Designing a nanobody against an Enterococcaceae cytoplasmic protein

The target, a cytoplasmic protein from Enterococcaceae, or possibly one domain of it: MEKIYADAHKYSIYNKELLKNSGLCGCFYCGAIFNYERIQSWIDGEPDQTALCPSCGIDSVIPQGSQYTLSDEFLRKMNEVWFLN

The starting nanobody and first template, numbered sequentially along the chain: EVQLVESGGGLVQAGGSLRLSCAASGFTSSINKMYWYRQAPGKQRVVVASIDFLGFTVYSNSVKGRFTISRDNAKNTVYLQMNSLKPEDTAVYYCARADIVDGEPVIHWGQGTQVTVSS

This is the structural model for those sequences.
């Protein structure tokens, strides 16, 4: 079902507090998994900052969520939904 | 041959408006994320705004409320409407597209268009 991937995408914007609380982060553009402390660049915004991936620079970083496990497979599925036809 | 071509830059007085366009051609996928970046003299290139294929947008704080990113999928074109321009907005503005090519992430860049805001 596409609902879980749509819901996870909502966590990819204005997400500094979500990512900080998660600790574990993943980028669904390039597939990197990393700790919150690796994030060096942000889009300053309201209501919160939006992370840029430390590996590829794209704003597609999501936290570990309660409804999904942040894994290589989950990030690959997210990539298919949001970047592939 | 994939290509991004920016247009609409120029010289404008503070408080004025400009509309930038980014025409995309040669791409086979309609699923993509599009960006406007800018690079002021002596500064790093930074994200100004992004829009995904469903129309979700993100703005940097420096432009929120003044700039609007939009897309016209029928024309394969992304726009940046810039209102209430300030001298601090002076930069080369770049369009970018985040793609997947043969399973690999690839970012495509336009050539850039100069925006100069005089006081």
């Amino acid at each position: 079902m596409e609902k879980i991937y749509a819901d996870a995408h909502k966590y990819s914007i204005y997400n500094k507090e979500l990512l900080k609380n998660s600790g574990l982060c993943g980028c669904f553009y390039c597939g990197a998994i990393f700790n919150y402390e690796r994030i060096q660049s942000w889009i300053d915004g309201e209501p919160d900052q939006t992370a840029l991936c430390p590996s590829c620079g794209i704003d597609s970083v999501i936290p570990q969520g309660s409804q999904y496990t942040l894994s290589d497979e989950f990030l690959r599925k997210m990539n298919e939904v949001w970047f592939l036809n | 041959e994939v290509q991004l071509v920016e247009s609409g830059g120029g010289l404008v007085q503070a408080g004025g408006s400009l509309r930038l366009s980014c025409a995309a051609s040669g791409f086979t996928s309609s699923i993509n994320k599009m960006y406007w970046y800018r690079q002021a003299p002596g500064k790093q290139r930074v994200v100004v705004a992004s829009i995904d294929f469903l129309g979700f947008t993100v703005y940097s704080n420096s432009v929120k409320g003044r700039f609007t990113i939009s897309r016209d999928n029928a024309k394969n074109t992304v726009y940046l409407q810039m209102n209430s321009l300030k001298p601090e907005d002076t930069a080369v503005y770049y369009c970018a597209r985040a793609d997947i090519v043969d399973g690999e992430p690839v970012i495509h860049w336009g050539q850039g268009t100069q925006v100069t805001v005089s006081s």

All structures and effects on binding described here were predicted by computation, and none was measured.

The first mutant, Phe53Trp/Tyr59Arg, left the modelled interaction about the same, and the template was kept. In the binder's CDR2 loop, Trp53 lay against target Trp82 just as phenylalanine had, so the larger ring apparently added little. Binder residue 59 only grazed the target, whether tyrosine or arginine.

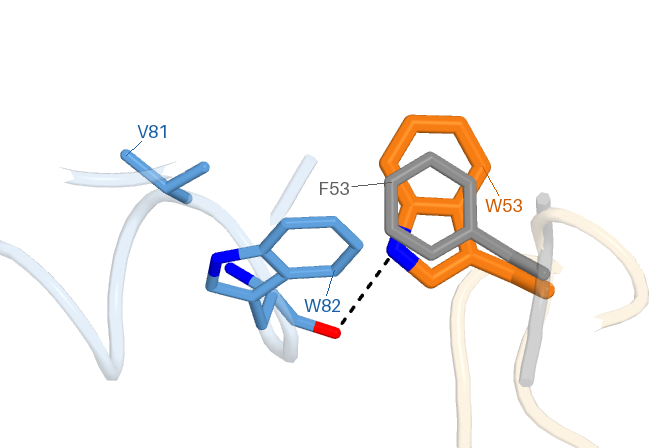
Phe53Trp beside target Val81 and Trp82, with the old side chain in gray, the new one in orange and target residues in blue. Throughout, dashed lines are the polar contacts of just the one model drawn; the description keeps to bonds found in a majority of the models.

Phe53Leu/Asp99Glu/Ile100Ala/Ile107Phe weakened the modelled interaction. In the template's CDR3, Ile100 had rested against target Tyr29, Asn79, Phe83 and Leu84, and Ile107 against target Tyr29 and Ile58. Smaller side chains at 53 and 100 may have given up packing without offering anything in return, but the mutant could not be placed reliably, and no single mutation could be blamed.

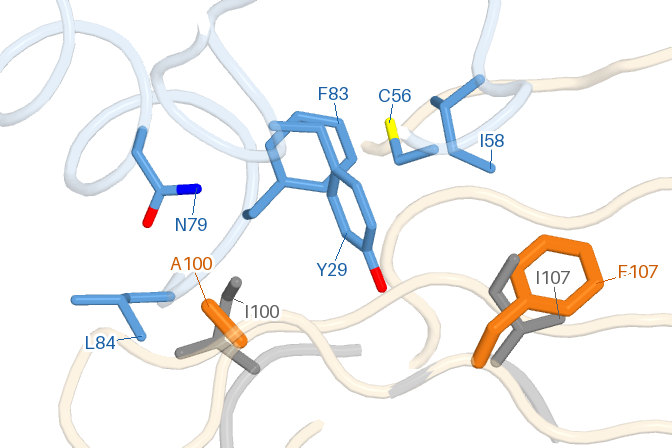
Ile100Ala and Ile107Phe among target Tyr29, Ile58, Asn79, Phe83 and Leu84.

With Tyr35Phe/Phe53Val/Ala98Ser/Pro105Ala, the modelled interaction also got weaker, and the binding geometry was uncertain. Binder Tyr35 had hydrogen-bonded to target Asp59, which a phenylalanine ring cannot do. Binder Ala98 and Pro105 had both touched target Tyr29, so a more polar or smaller neighbor for that ring could also have contributed.

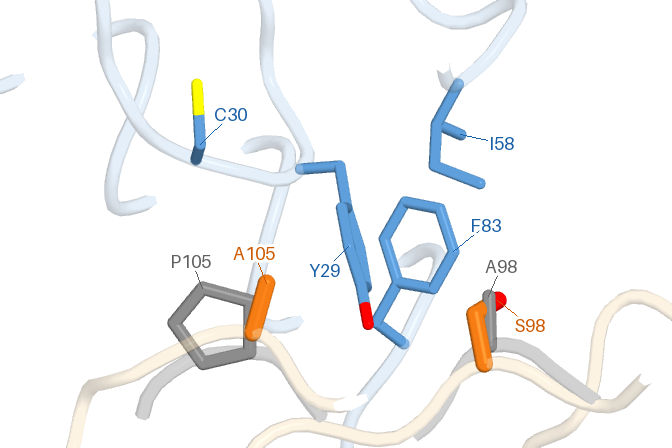
Pro105Ala and Ala98Ser, overlaid on the template's pose, near target Tyr29, Cys30, Ile58 and Phe83.

Lys33Tyr, in CDR1, gave a weaker modelled interaction. The lysine had formed a salt bridge with target Asp59, hydrogen-bonded to that residue's backbone and leaned on target Phe83. No dependable structure emerged for the mutant, but replacing a flexible cation with a bulky neutral ring probably left the aspartate without a charged partner.

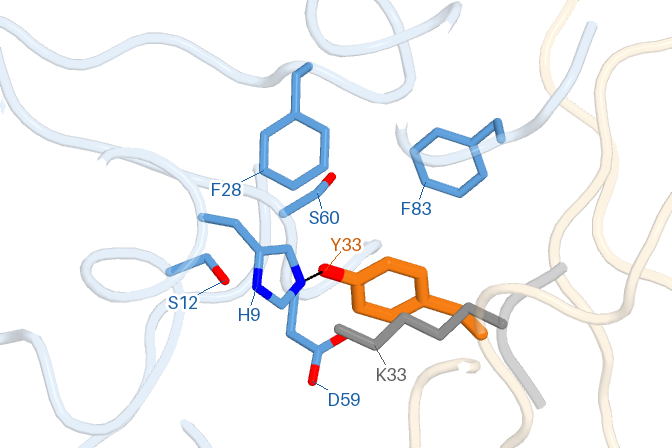
Lys33Tyr with target His9, Ser12, Phe28, Asp59, Ser60 and Phe83.

Val58His/Tyr59Leu made the modelled interaction much weaker. Binder Val58 had nestled against target Ile13, Ile43 and Thr50, whereas Tyr59 had been peripheral. A larger, polar histidine may have suited that mostly nonpolar patch poorly, although the mutations were not separated and the mutant's position on the target was unresolved.

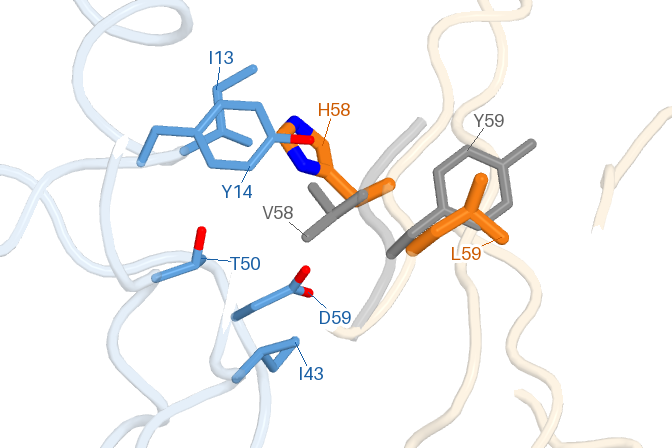
Val58His and Tyr59Leu, overlaid on the template's pose, near target Ile13, Tyr14, Ile43 and Thr50.

Phe53Arg/Ile100Ser/Val106Glu/Ile107Phe strengthened the modelled interaction and became the template. Binder Arg53 kept contact with target Trp82, reached Phe83 and hydrogen-bonded to the backbone of Val81 and Leu84. Binder Ser100 traded much of the isoleucine's packing for a hydrogen bond to target Asn79 and backbone-to-backbone bonds with Phe83 and Asn85. Binder Glu106 retained a backbone bond to target Tyr29, while Phe107 added one and still lay against target Tyr29 and Ile58.

In CDR1, Thr28, Ser29 and Asn32 also gained contacts with the target's C-terminal end, although binder Ile31, Phe56 and Val58 lost some packing. Better hydrogen bonding to that end of the target plausibly explained the gain, but the credit belonged to the mutations as a group.

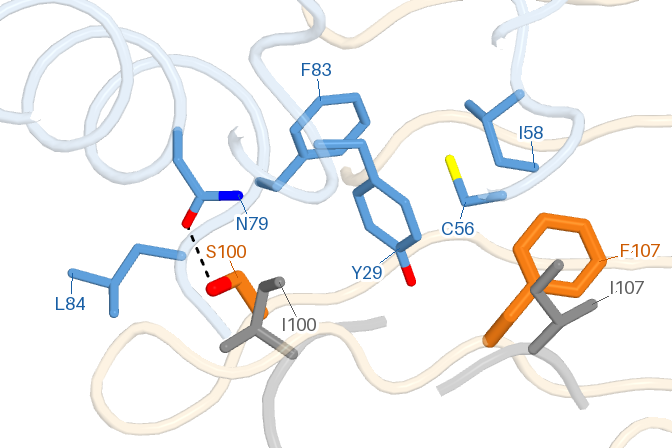
Ile100Ser and Ile107Phe among target Tyr29, Ile58, Asn79, Phe83 and Leu84.

On this new template, Arg53Ser/Asp99Glu produced a much weaker modelled interaction, with no trustworthy bound structure. Serine was probably too short to reach the backbone of target Val81 and Leu84 as arginine had. Binder Asp99 had bonded through its backbone to target Tyr29 and touched Asn85, so lengthening it may have mattered too.

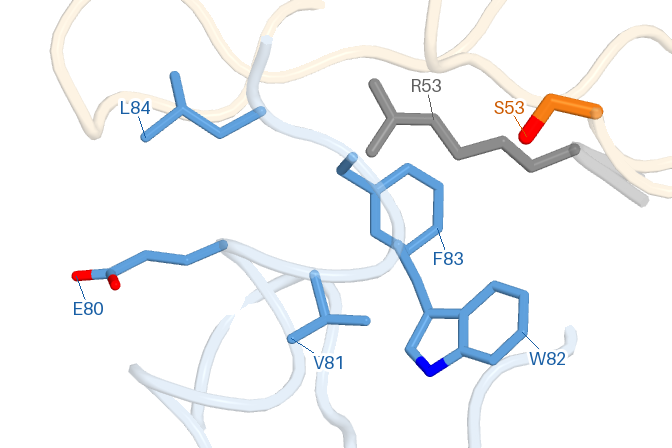
Arg53Ser beside the target stretch from Glu80 to Leu84.

For Thr28Val/Ala98Pro, the modelled interaction came out weaker. Binder Thr28 had touched target Asn85 and bonded to it through the backbone, whereas valine made no lasting contact. Binder Pro98 stayed against target Tyr29 but exchanged Phe83 for Ile58. Bonds from binder Ser29 to target Asn85 and from binder Arg53 to target Leu84 also disappeared, suggesting a looser hold on the C-terminus that new contacts elsewhere did not offset.

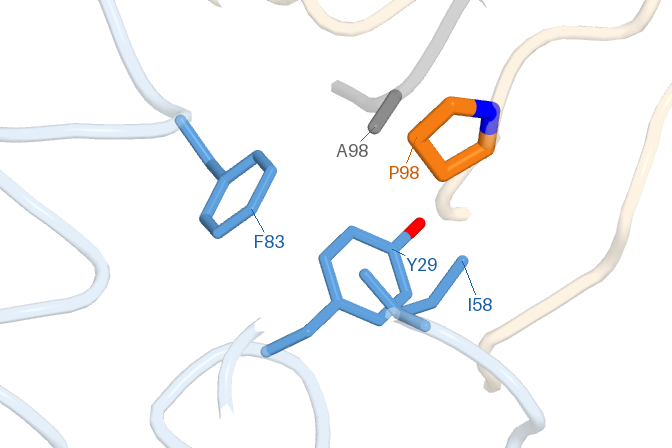
Ala98Pro with target Tyr29, Ile58 and Phe83.

Lys33Gln weakened the modelled interaction. Glutamine could hydrogen-bond to target Asp59, but the lysine's salt bridge and its contact with target Phe83 were gone. As with tyrosine at this position, the likely cost was removing the positive charge beside the aspartate.

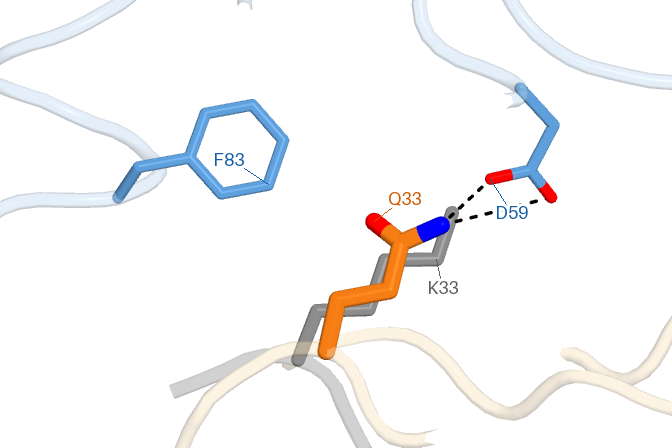
Lys33Gln beside target Asp59 and Phe83.

After Ser29Ile, the modelled interaction was far weaker. This CDR1 serine had sat against the target's last residue, Asn85, and bonded to it through the backbone. A branched hydrophobic side chain may have crowded that polar terminus, though the mutant's placement was too uncertain to confirm it.

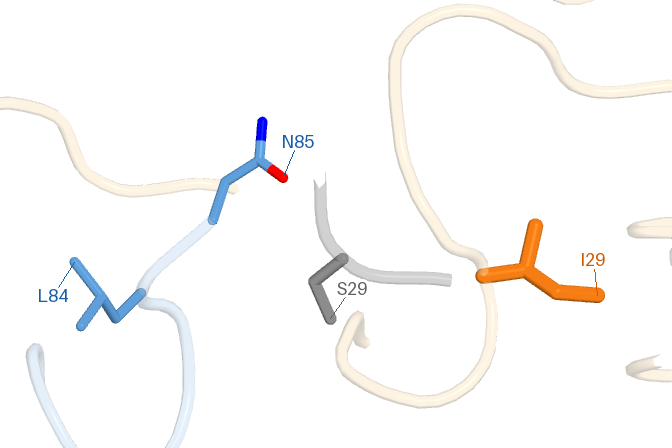
Ser29Ile, overlaid on the template's pose, near target Leu84 and Asn85.

Asn32Ser/Phe107Ile led to a weaker modelled interaction. Binder Asn32 had hydrogen-bonded to the backbone of target Phe83, and the shorter serine made no consistent contact. Isoleucine at 107 still met target Tyr29 and Ile58 but lacked the backbone bond to Tyr29, and binder Thr28 let go of target Asn85. Either mutation could have been responsible.

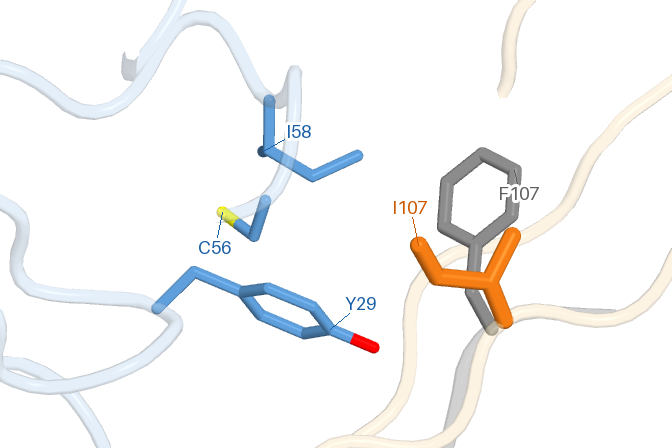
Phe107Ile with target Tyr29, Cys56 and Ile58.

Ser50Arg/Ala98Phe greatly weakened the modelled interaction and gave no reliable complex. Binder Ser50 had only brushed target Asp59, while Ala98 had fitted against target Tyr29 and Phe83. A phenyl ring may have been too large for the space a methyl group had filled, but arginine added bulk as well, and this mutant could not distinguish the two.

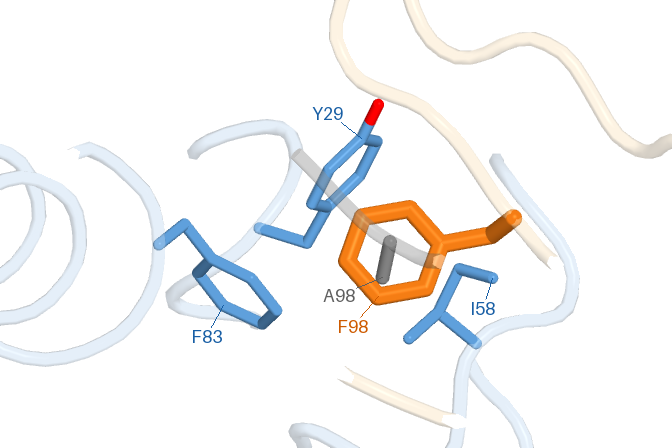
Ala98Phe with target Tyr29, Ile58 and Phe83.

With Tyr35Asp/Arg53Leu/Tyr59Ser/Ser100Asn, the modelled interaction again became much weaker, and the new contacts could not be established. Aspartate at 35 would have put a negative charge near target Asp59, where tyrosine had supplied a hydrogen bond. Leucine at 53 could not reproduce arginine's bonds to the target backbone, and asparagine at 100 might have fitted less well beside target Asn79. Any of these could have contributed.

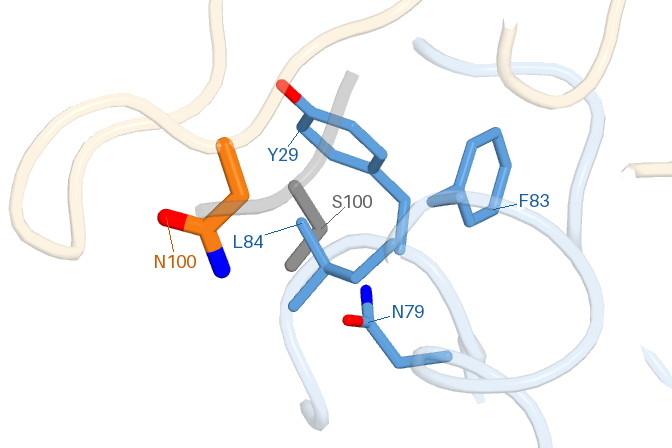
Ser100Asn among target Tyr29, Asn79, Phe83 and Leu84.

Lys33Gln/Ser50Arg made the modelled interaction much stronger, and both mutations were carried into the template. From CDR2, Arg50 formed a salt bridge with target Asp59, which serine had scarcely reached. Binder Gln33 replaced the lysine's salt bridge with a hydrogen bond to the same aspartate and stayed against target Phe83.

Lys33Gln alone had been unfavorable on the same template, so adding Arg50 made the difference. The positive charge had in effect moved, perhaps to a better angle of approach, with glutamine sparing it a repulsive neighbor. Ser50Arg was never tried alone, so whether it needed the glutamine remained open.

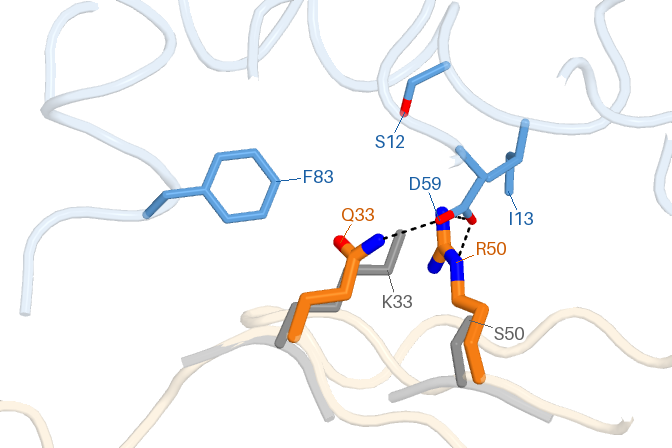
Lys33Gln and Ser50Arg with target Ser12, Ile13, Asp59 and Phe83.

Pro105Met, in CDR3, left the modelled interaction weaker. Methionine touched target Tyr29 and Cys30 just as proline had, and the only contact lost was between binder Ser29 and target Asn85. The local contacts did not explain the result, though proline's rigidity may have helped to shape the loop.

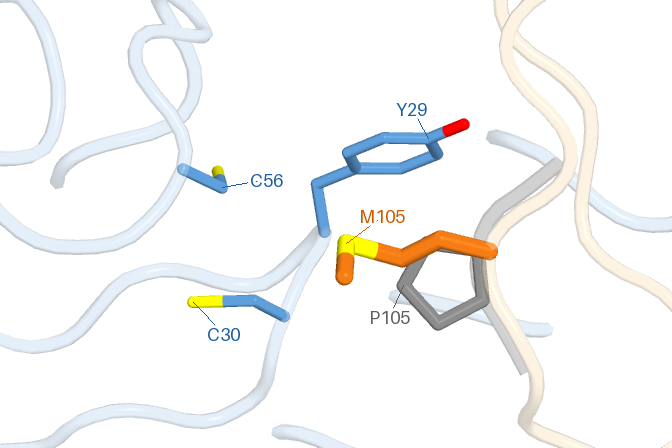
Pro105Met beside target Tyr29, Cys30 and Cys56.

Asp52Thr, in CDR2, gave a stronger modelled interaction, and this mutant became the template. The aspartate had hydrogen-bonded to target His9, whereas threonine only skimmed His9 and Trp82. Binder Phe56 took over from Arg53 against target Trp82, and binder Gln33 lost its bond to target Asp59. These contacts did not readily account for the gain. One possibility was that removing a negative charge suited a surface facing the target's aspartate.

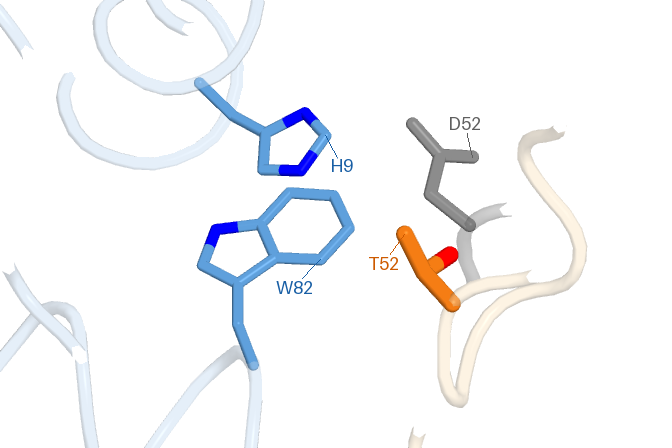
Asp52Thr beside target His9 and Trp82.

With Asn32Tyr/Phe107Leu, the modelled interaction got far weaker, and the template stood. Binder Asn32 had bonded to the backbone of target Phe83, and binder Phe107 had covered target Ile58. Tyrosine was probably too large to preserve that bond, and leucine may have packed differently, but there was no credible bound structure to settle the question.

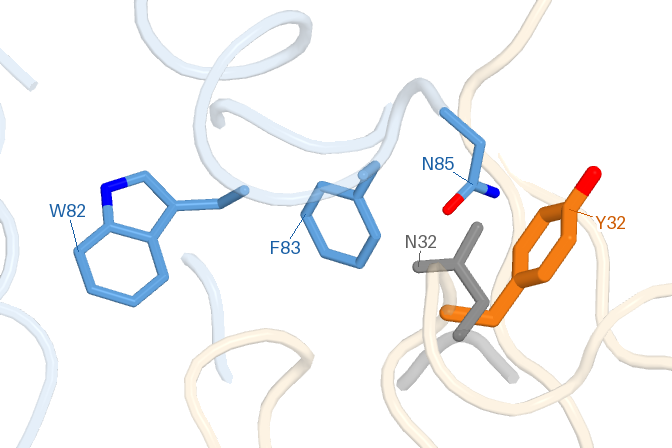
Asn32Tyr, overlaid on the template's pose, near target Trp82, Phe83 and Asn85.

The best design overall carried Lys33Gln/Ser50Arg/Asp52Thr/Phe53Arg/Ile100Ser/Val106Glu/Ile107Phe. Its modelled interaction was much stronger than that of the starting nanobody, and its interface was predicted with confidence.

Its sequence was: EVQLVESGGGLVQAGGSLRLSCAASGFTSSINQMYWYRQAPGKQRVVVARITRLGFTVYSNSVKGRFTISRDNAKNTVYLQMNSLKPEDTAVYYCARADSVDGEPEFHWGQGTQVTVSS

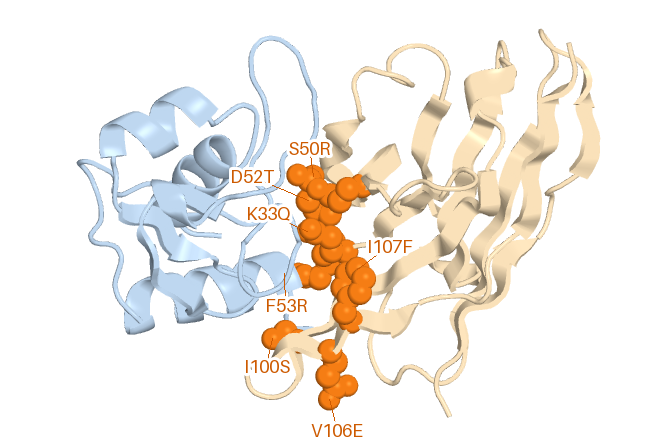
The whole final complex, with the target in pale blue, the binder in pale orange and the side chains that differ from the start as orange spheres.

Taken together, the predictions favored a positive partner for target Asp59, best supplied by binder Arg50 alongside Gln33, with Tyr35 adding a hydrogen bond. At the target's C-terminal end they favored polar side chains of suitable reach: binder Arg53 and Asn32 for the backbone of target Val81 and Phe83, binder Ser100 for target Asn79, and a small Ser29 beside target Asn85. Of this last group, only Ser29 was tested on its own.

Nonpolar contacts completed the predicted interface. Binder Ala98 and Pro105 lay against target Tyr29, binder Phe107 against target Ile58, and binder Leu54 and Phe56 against target Trp82, near which a neutral threonine at 52 was preferred to aspartate. The framework residues Val47 and Asn61, never mutated, met the target loop from Ile43 to Gly45.

The predictions disfavored leaving target Asp59 without a cation, putting a bulky hydrophobic residue at binder position 29, and exchanging Pro105 for flexible methionine. Less directly, from combined mutations, they argued against an acid at binder position 35, histidine at 58, a short side chain at 53, glutamate at 99, and replacing Asn32 or Ala98.